# Editing an antibody against a DUF4325 protein

The target is a DUF4325 domain-containing protein from Pseudomonadota.

Target sequence: MVEIVIDIAKDFSRAPAGRFVSDGPNSGERFREQFLLPALHNNQRMAINLDGTRGLGSSFLEEAFGGLNRAGFSRDILLKSLKLISRDSSLVSEIQSYWQ

Starting antibody Fv, numbered sequentially along each chain: VH: QVQLVESGGGVVRPGRSLRLSCAASGFPFYRFGMNWVRQAPGKGLEWVAYIRFDGSKKYYRDSVKGRFTISRDDSKNTLYLQMNSLRTEDTAVYYCARSHLDFPGVSGLLRTLFVWGLGTTVTVSS VL: DIVMTQSPLSLSVTPGEPASISCRSSQSLVNSNGNNKLDWYLQKPGHSPQLLIYLGSSRYSGVPDRFSGSGSGTEYTLKISRVEAEDVGVYYCMQSLEFPLTFGQGTKLEIK

Predicted starting complex, target first:
Amino acid sequence: MVEIVIDIAKDFSRAPAGRFVSDGPNSGERFREQFLLPALHNNQRMAINLDGTRGLGSSFLEEAFGGLNRAGFSRDILLKSLKLISRDSSLVSEIQSYWQ
Amino acid sequence: QVQLVESGGGVVRPGRSLRLSCAASGFPFYRFGMNWVRQAPGKGLEWVAYIRFDGSKKYYRDSVKGRFTISRDDSKNTLYLQMNSLRTEDTAVYYCARSHLDFPGVSGLLRTLFVWGLGTTVTVSS
Amino acid sequence: DIVMTQSPLSLSVTPGEPASISCRSSQSLVNSNGNNKLDWYLQKPGHSPQLLIYLGSSRYSGVPDRFSGSGSGTEYTLKISRVEAEDVGVYYCMQSLEFPLTFGQGTKLEIK
């Protein structure tokens, strides 16, 4: 059951890049901190549209989504809370591979 | 960078009107609920008003209901506070503040004030 | 309206020593999901307020780990494990459970 949709391209950046805020304004850390963590702490479910950017690098994805696991959210919780939407199933598999 | 910059403050006599603006940048303004918070000289923080991301709900503290109107223009990334029938007790620094991402179809709000503006000063005196 | 009461209203601390600020609400701040709808803000001298802790215990981005929040129901505490000079300012709790949002009176923290 999907509560909300976050569209990375529309709501964050068409050119997400880098791992940390020191790498630039569209980093994985920034996306995690501004969009993902507050909603997860508030027990909200999200659908994340991964399509429409100029690309999603592994540094961005690991920091944004793997960083959730490091912040204390288990794989089971993340799978329940985050619905990943993409035409590229390998992208979804990559993101989920960062969770333990 | 996420930034909120208020303007429109000034010195006015009681009974007059002012319109405050809050220019937003660095985030998708149309997805976020917005607030006004004020602080009288030497006093604590006082929440004033809230507007939902889509403008469909507005809430006010009792002391300003009927006198103040919160509004937003998403095409200009700007939040407004129209203040009519001003009183001396409305004298304060006015901050705009962003809550978290508002969710379409769900109003389980995270009402935390994550980002604050710089403030604009309103002085109402005879 | 939910009344928020802070104590102490003023606190003078030797650098390197801990500090503790209490906040009590006139009714429970726990919502139906079990979340503590209580936030902490710091207003440094001459600056706008800034978020420290949200939902009782969640530290906001960039906030040092010497800041921690705890509590549930009607009683909440902000702790600073080792106070530094940059921590000077006025601390506010705020309930985020319902409108109107309401703040505590503030706690002014000063360095001895």

Every structure and binding effect described here is a computational prediction, not a measurement.

## The polar contacts

Light Asn35 hydrogen-bonds to target Asn43, and light Ser61 rests against target Glu33. Which way does affinity shift with glutamine in place of Asn35 and asparagine in place of Ser61?

Prediction: Sharply downward, so the starting design remains the reference, the design to beat. No reliable binding pose emerges. The longer side chains may fit poorly, but neither can be singled out.

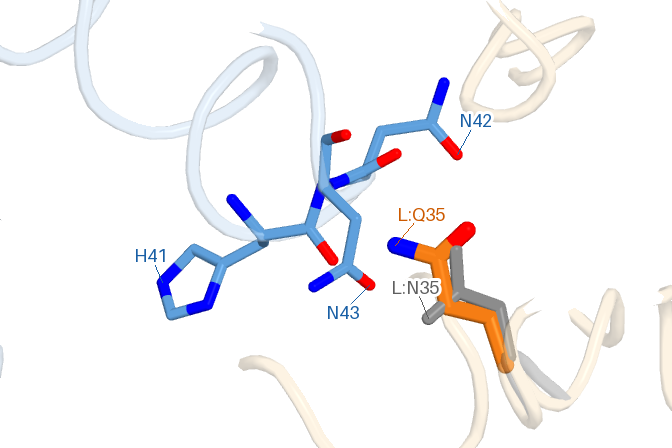
Glutamine in place of light Asn35, overlaid on the reference pose near target Asn43 (old side chain gray, new orange, target blue). Only one of the repeated predictions is pictured each time, with dashes for its possible hydrogen bonds; a bond that most other predictions lack is treated as absent in the text.

Light Lys37 hydrogen-bonds to target Asn42, while heavy Lys57 has no lasting contact. What affinity change is expected with glutamine in place of each?

Prediction: A decrease. Heavy Gln57 stays off the target, and light Gln37 only grazes Asn42. Glutamine probably lacks the reach to keep lysine's hydrogen bond.

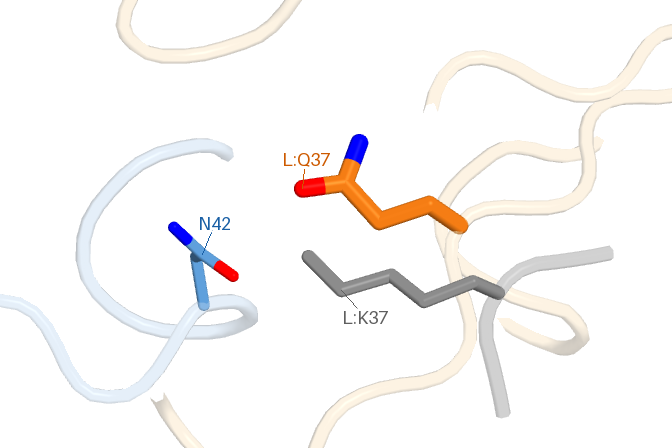
Glutamine in place of light Lys37, beside target Asn42.

Heavy Arg31 forms a salt bridge with target Asp11 and bonds to the target's Val5 backbone; heavy Pro104 has no steady partner. If the reference acquires histidine in place of Arg31 and phenylalanine in place of Pro104, where does binding move?

Prediction: Far downward, with no convincing pose. Histidine, shorter and mostly neutral, is unlikely to preserve arginine's bonds, though losing proline could also disturb CDR-H3.

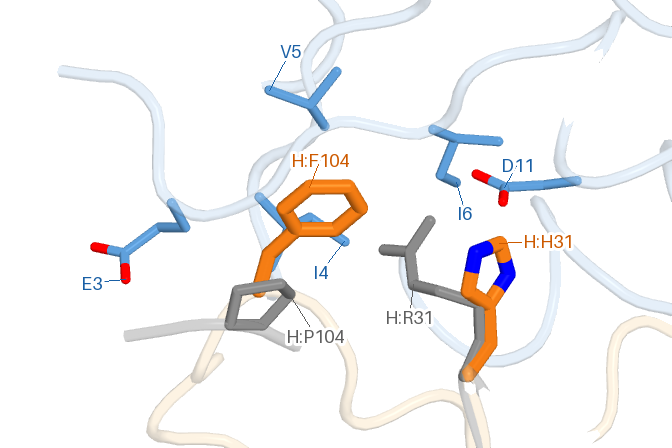
Histidine in place of heavy Arg31 and phenylalanine in place of heavy Pro104, overlaid near target Val5 and Asp11.

## CDR-H3 and its neighboring loops

Heavy Phe103 lies against target Ile4 and Gln44, and the heavy Gly108 backbone bonds to target Asn42. Would serine in place of Phe103 and asparagine in place of Gly108 improve the binder?

Prediction: Yes, and this candidate becomes the reference. Ser103 hydrogen-bonds to the target's Val5 backbone. Asn108 bonds to target Asn42 and Gln44 through its backbone, while its side chain reaches the Asn42 backbone. Light Asn33 and Asn35 also gain bonds. This richer polar network plausibly explains the gain, which belongs to the pair.

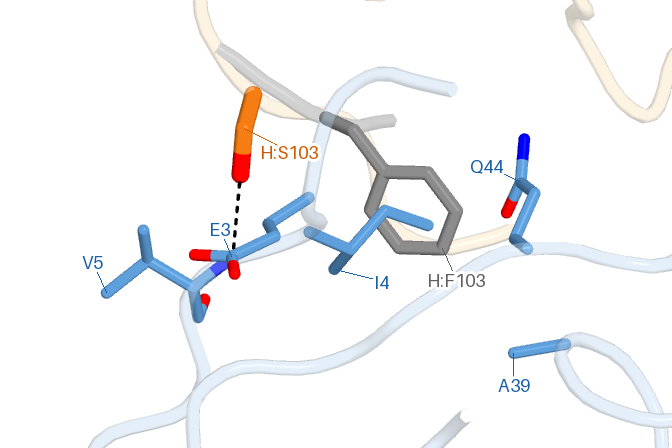
Serine in place of heavy Phe103, near target Ile4, Val5 and Gln44.

Heavy Pro28 sits against target Asp11, the salt-bridge partner of heavy Arg31. In which direction do glutamate in place of Pro28 and tryptophan in place of Arg31 shift affinity?

Prediction: Steeply downward. The candidate finds no dependable pose. Removing a positive charge and adding a negative one probably suits Asp11 poorly.

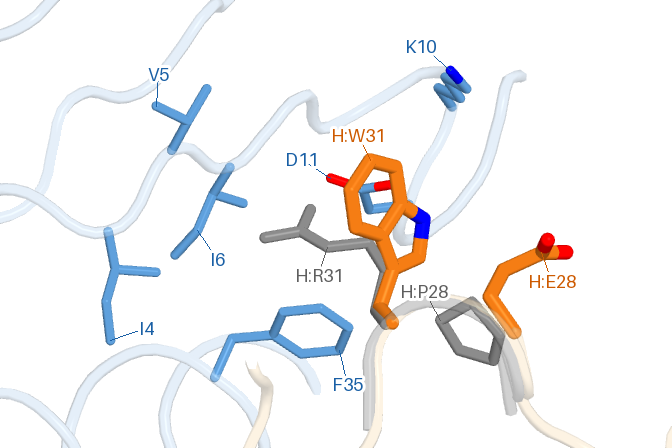
Glutamate in place of heavy Pro28 and tryptophan in place of heavy Arg31, overlaid near target Asp11 and Phe35.

Heavy Gly105 brushes target Val2, and the light Asn33 backbone bonds to target Asn43. What change should we expect from asparagine in place of Gly105 and glutamate in place of Asn33?

Prediction: An increase in affinity, and both edits carry forward. Glu33 keeps the backbone bond, while Asn105 skims target Val2 and Glu3. Heavy Val106 now meets target Ile4, but heavy Ser103 loses its bond to target Val5. These contacts do not clearly explain the gain.

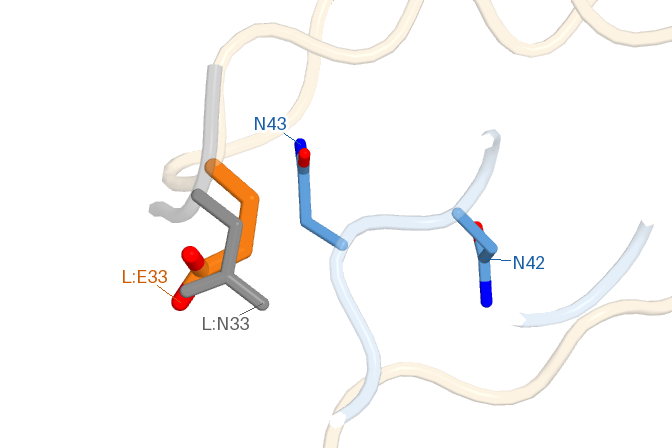
Glutamate in place of light Asn33, beside target Asn42 and Asn43.

Heavy Pro28 touches target Asp11, and light Ser58 hydrogen-bonds to target His41. Suppose the reference takes leucine in place of Pro28 and aspartate in place of Ser58: where does binding go?

Prediction: Far downward, without a credible pose. Proline's rigidity may support CDR-H1, or a charge may be unwelcome beside His41.

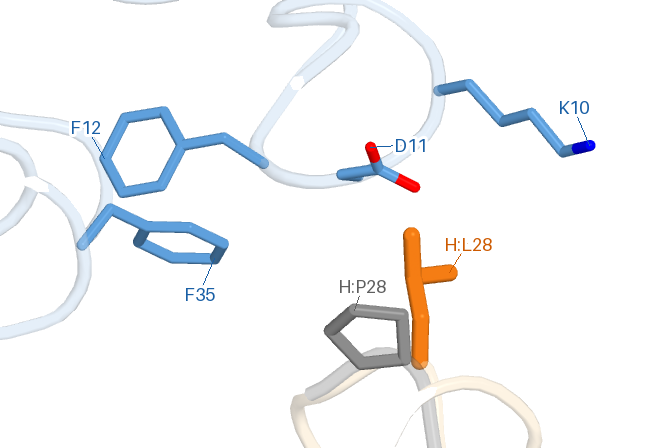
Leucine in place of heavy Pro28, overlaid near target Asp11 and Phe35.

Heavy His100 contacts Phe35 and Pro38 on the target helix, and light Ser58 still bonds to target His41. Would phenylalanine in place of His100 and tyrosine in place of Ser58 help?

Prediction: Yes, an improvement, giving a new reference. Phe100 keeps both contacts and adds target Ala39. Tyr58 leans on His41, which now hydrogen-bonds to light Tyr54. The new rings probably cover the helix better, though their contributions cannot be separated.

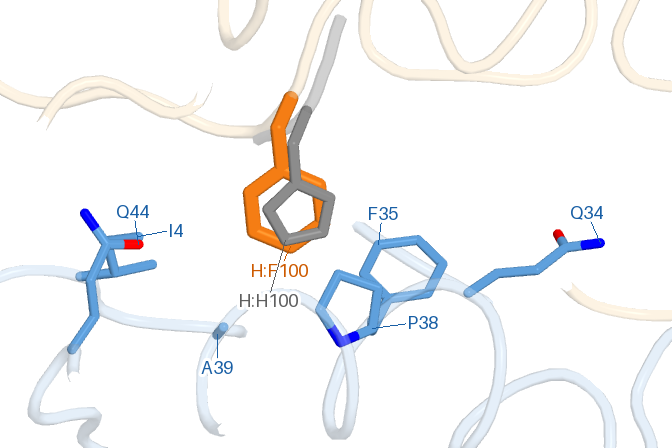
Phenylalanine in place of heavy His100, near target Phe35, Pro38 and Ala39.

## Along the target's first strand

Heavy Ser103 now bonds to the target's Glu3 backbone, and heavy Asn108 to target Asn42 and Gln44. Which way does affinity go with leucine in place of Ser103 and glycine in place of Asn108?

Prediction: Downward. Leu103 touches target Val2, Glu3 and Ile4, but Gly108 and heavy Val106 lose their contacts. The new packing apparently cannot repay the lost hydrogen bonds.

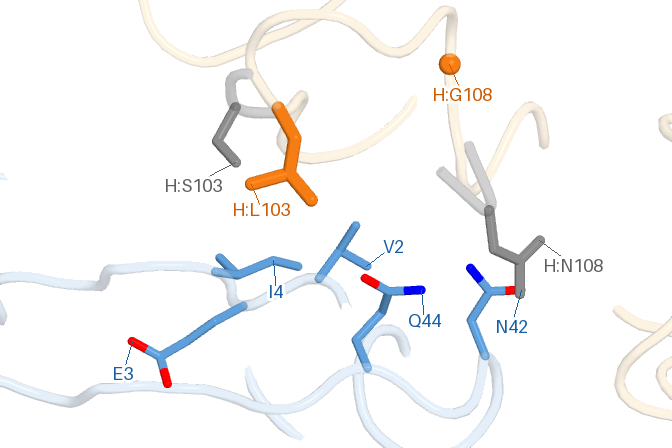
Leucine in place of heavy Ser103 and glycine in place of heavy Asn108, near target Glu3 and Asn42.

Heavy Leu101 nestles among target Ile4, Ile6 and Phe35, and heavy Ser103 holds the target's Glu3 backbone. What is expected from tyrosine in place of Leu101 and lysine in place of Ser103?

Prediction: Lower affinity. Tyr101 keeps the same neighbors and Lys103 forms a salt bridge with Glu3, but the backbone bond and heavy Val106's contacts disappear. A salt bridge may be worth little here, or tyrosine may crowd the hydrophobic patch.

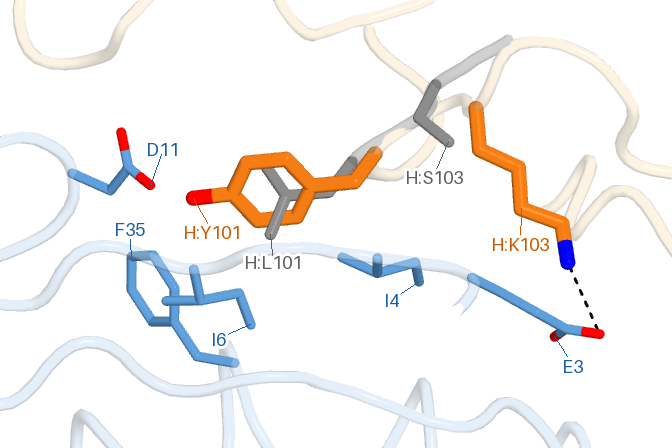
Tyrosine in place of heavy Leu101 and lysine in place of heavy Ser103, near target Glu3, Ile6 and Phe35.

Heavy Val106 meets target Glu3 and Ile4, while light Tyr58 lies against target His41. With leucine in place of Val106 and phenylalanine in place of Tyr58, where would binding move?

Prediction: Probably nowhere, and the reference stands. Leu106 additionally reaches target Gln44, and Phe58 stays on His41, suggesting that the tyrosine hydroxyl is dispensable.

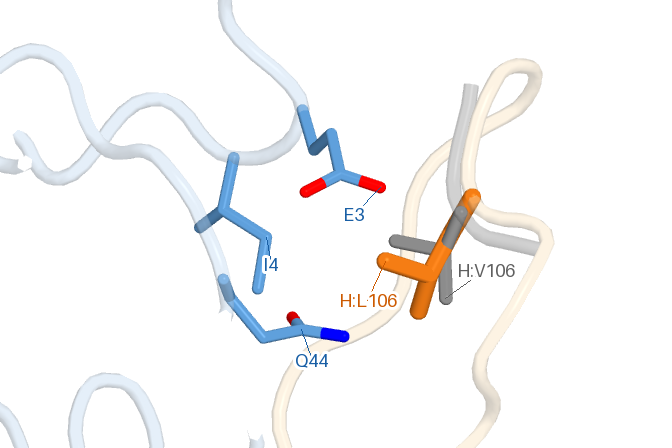
Leucine in place of heavy Val106, near target Glu3, Ile4 and Gln44.

## The target helix and nearby loops

Heavy Asn108 bonds to target Asn42 and Gln44; light Asn35 touches Asn42 and bonds to the target's His41 backbone. Would serine in place of each improve binding?

Prediction: No, it is a lateral change and is not kept. Ser108 retains the bonds made by its backbone, Ser35 switches to target Asn43, and heavy Ser107 gains bonds to target Glu3. Gains and losses seem to cancel.

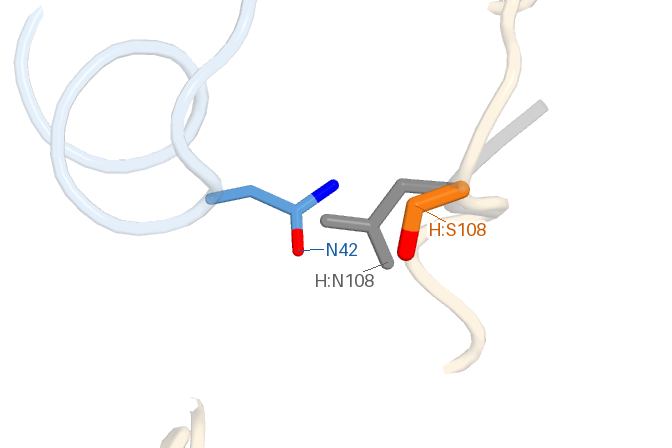
Serine in place of heavy Asn108, beside target Asn42.

Light Glu33 now only grazes target Asn43, while heavy Asn108 holds target Asn42 and Gln44. How does affinity shift with glycine in place of Asn108 and asparagine in place of Glu33?

Prediction: It likely drops. Asn33 makes only glancing contacts, and Gly108 keeps a backbone bond to Asn42 but loses Gln44. Both candidates that restore this glycine fare worse, hinting that it leaves the loop too flexible.

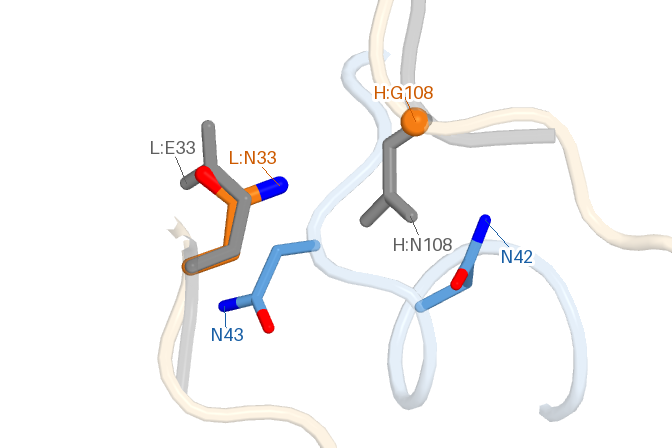
Glycine in place of heavy Asn108 and asparagine in place of light Glu33, near target Asn42 and Asn43.

Heavy Phe100 covers target Phe35, Pro38 and Ala39, and heavy Leu110 contacts target Pro38 and Asn42. If the reference gets alanine in place of Phe100 and threonine in place of Leu110, what happens to binding?

Prediction: It falls steeply. Ala100 has no lasting contact, and Thr110 trades packing for a hydrogen bond to Asn42. Together, the smaller side chains probably strip hydrophobic cover from the helix.

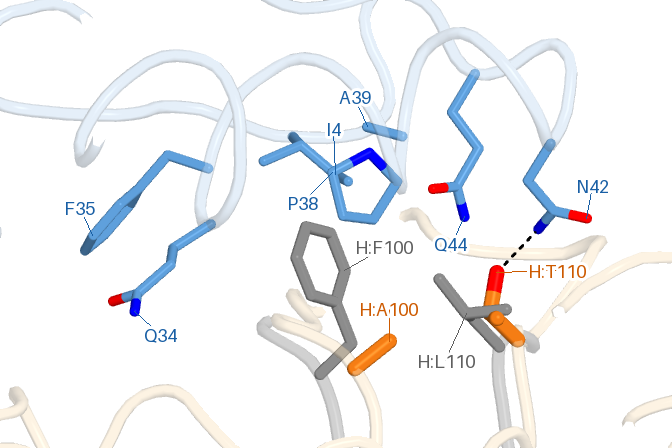
Alanine in place of heavy Phe100 and threonine in place of heavy Leu110, near target Phe35, Pro38 and Asn42.

Heavy Asp102 has no steady partner, and heavy Asn105 skims target Val2 and Glu3. Would glutamine in place of Asp102 and aspartate in place of Asn105 make a better binder?

Prediction: No, it is about even, so the reference stays. Nearby contacts rearrange, but neither new residue engages the target, which may explain the indifference.

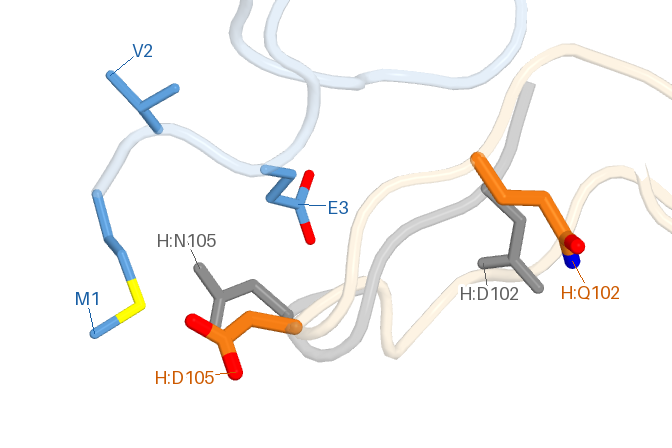
Glutamine in place of heavy Asp102 and aspartate in place of heavy Asn105, near target Val2 and Glu3.

## The whole interface

The best design carries heavy Phe100, Ser103, Asn105 and Asn108, plus light Glu33 and Tyr58. It is predicted to be far better than the start, with a confidently modelled interface.

Final sequence: VH: QVQLVESGGGVVRPGRSLRLSCAASGFPFYRFGMNWVRQAPGKGLEWVAYIRFDGSKKYYRDSVKGRFTISRDDSKNTLYLQMNSLRTEDTAVYYCARSFLDSPNVSNLLRTLFVWGLGTTVTVSS VL: DIVMTQSPLSLSVTPGEPASISCRSSQSLVNSEGNNKLDWYLQKPGHSPQLLIYLGSYRYSGVPDRFSGSGSGTEYTLKISRVEAEDVGVYYCMQSLEFPLTFGQGTKLEIK

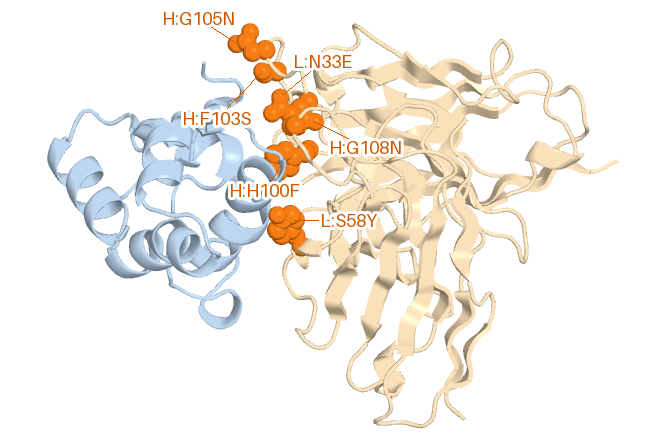
The final complex, with the target pale blue, the binder pale orange and changed side chains as orange spheres.

The predictions favor hydrophobic cover over target Phe35 and Pro38: phenylalanine at heavy 100, alongside heavy Leu101, Leu110 and Phe114. At target His41, either tyrosine or phenylalanine serves at light 58.

Around that core, they favor hydrogen bonds: a small polar serine at heavy 103, asparagine or serine at heavy 108, light Lys37 reaching target Asn42, and heavy Arg31 pairing with target Asp11 beside heavy Pro28.

Because the edits come in pairs, advice on single positions remains an inference. Still, the predictions argue against replacing heavy Pro28 or Arg31, putting bulk at heavy 103 or glycine at heavy 108, and shrinking the side chains that cover the helix.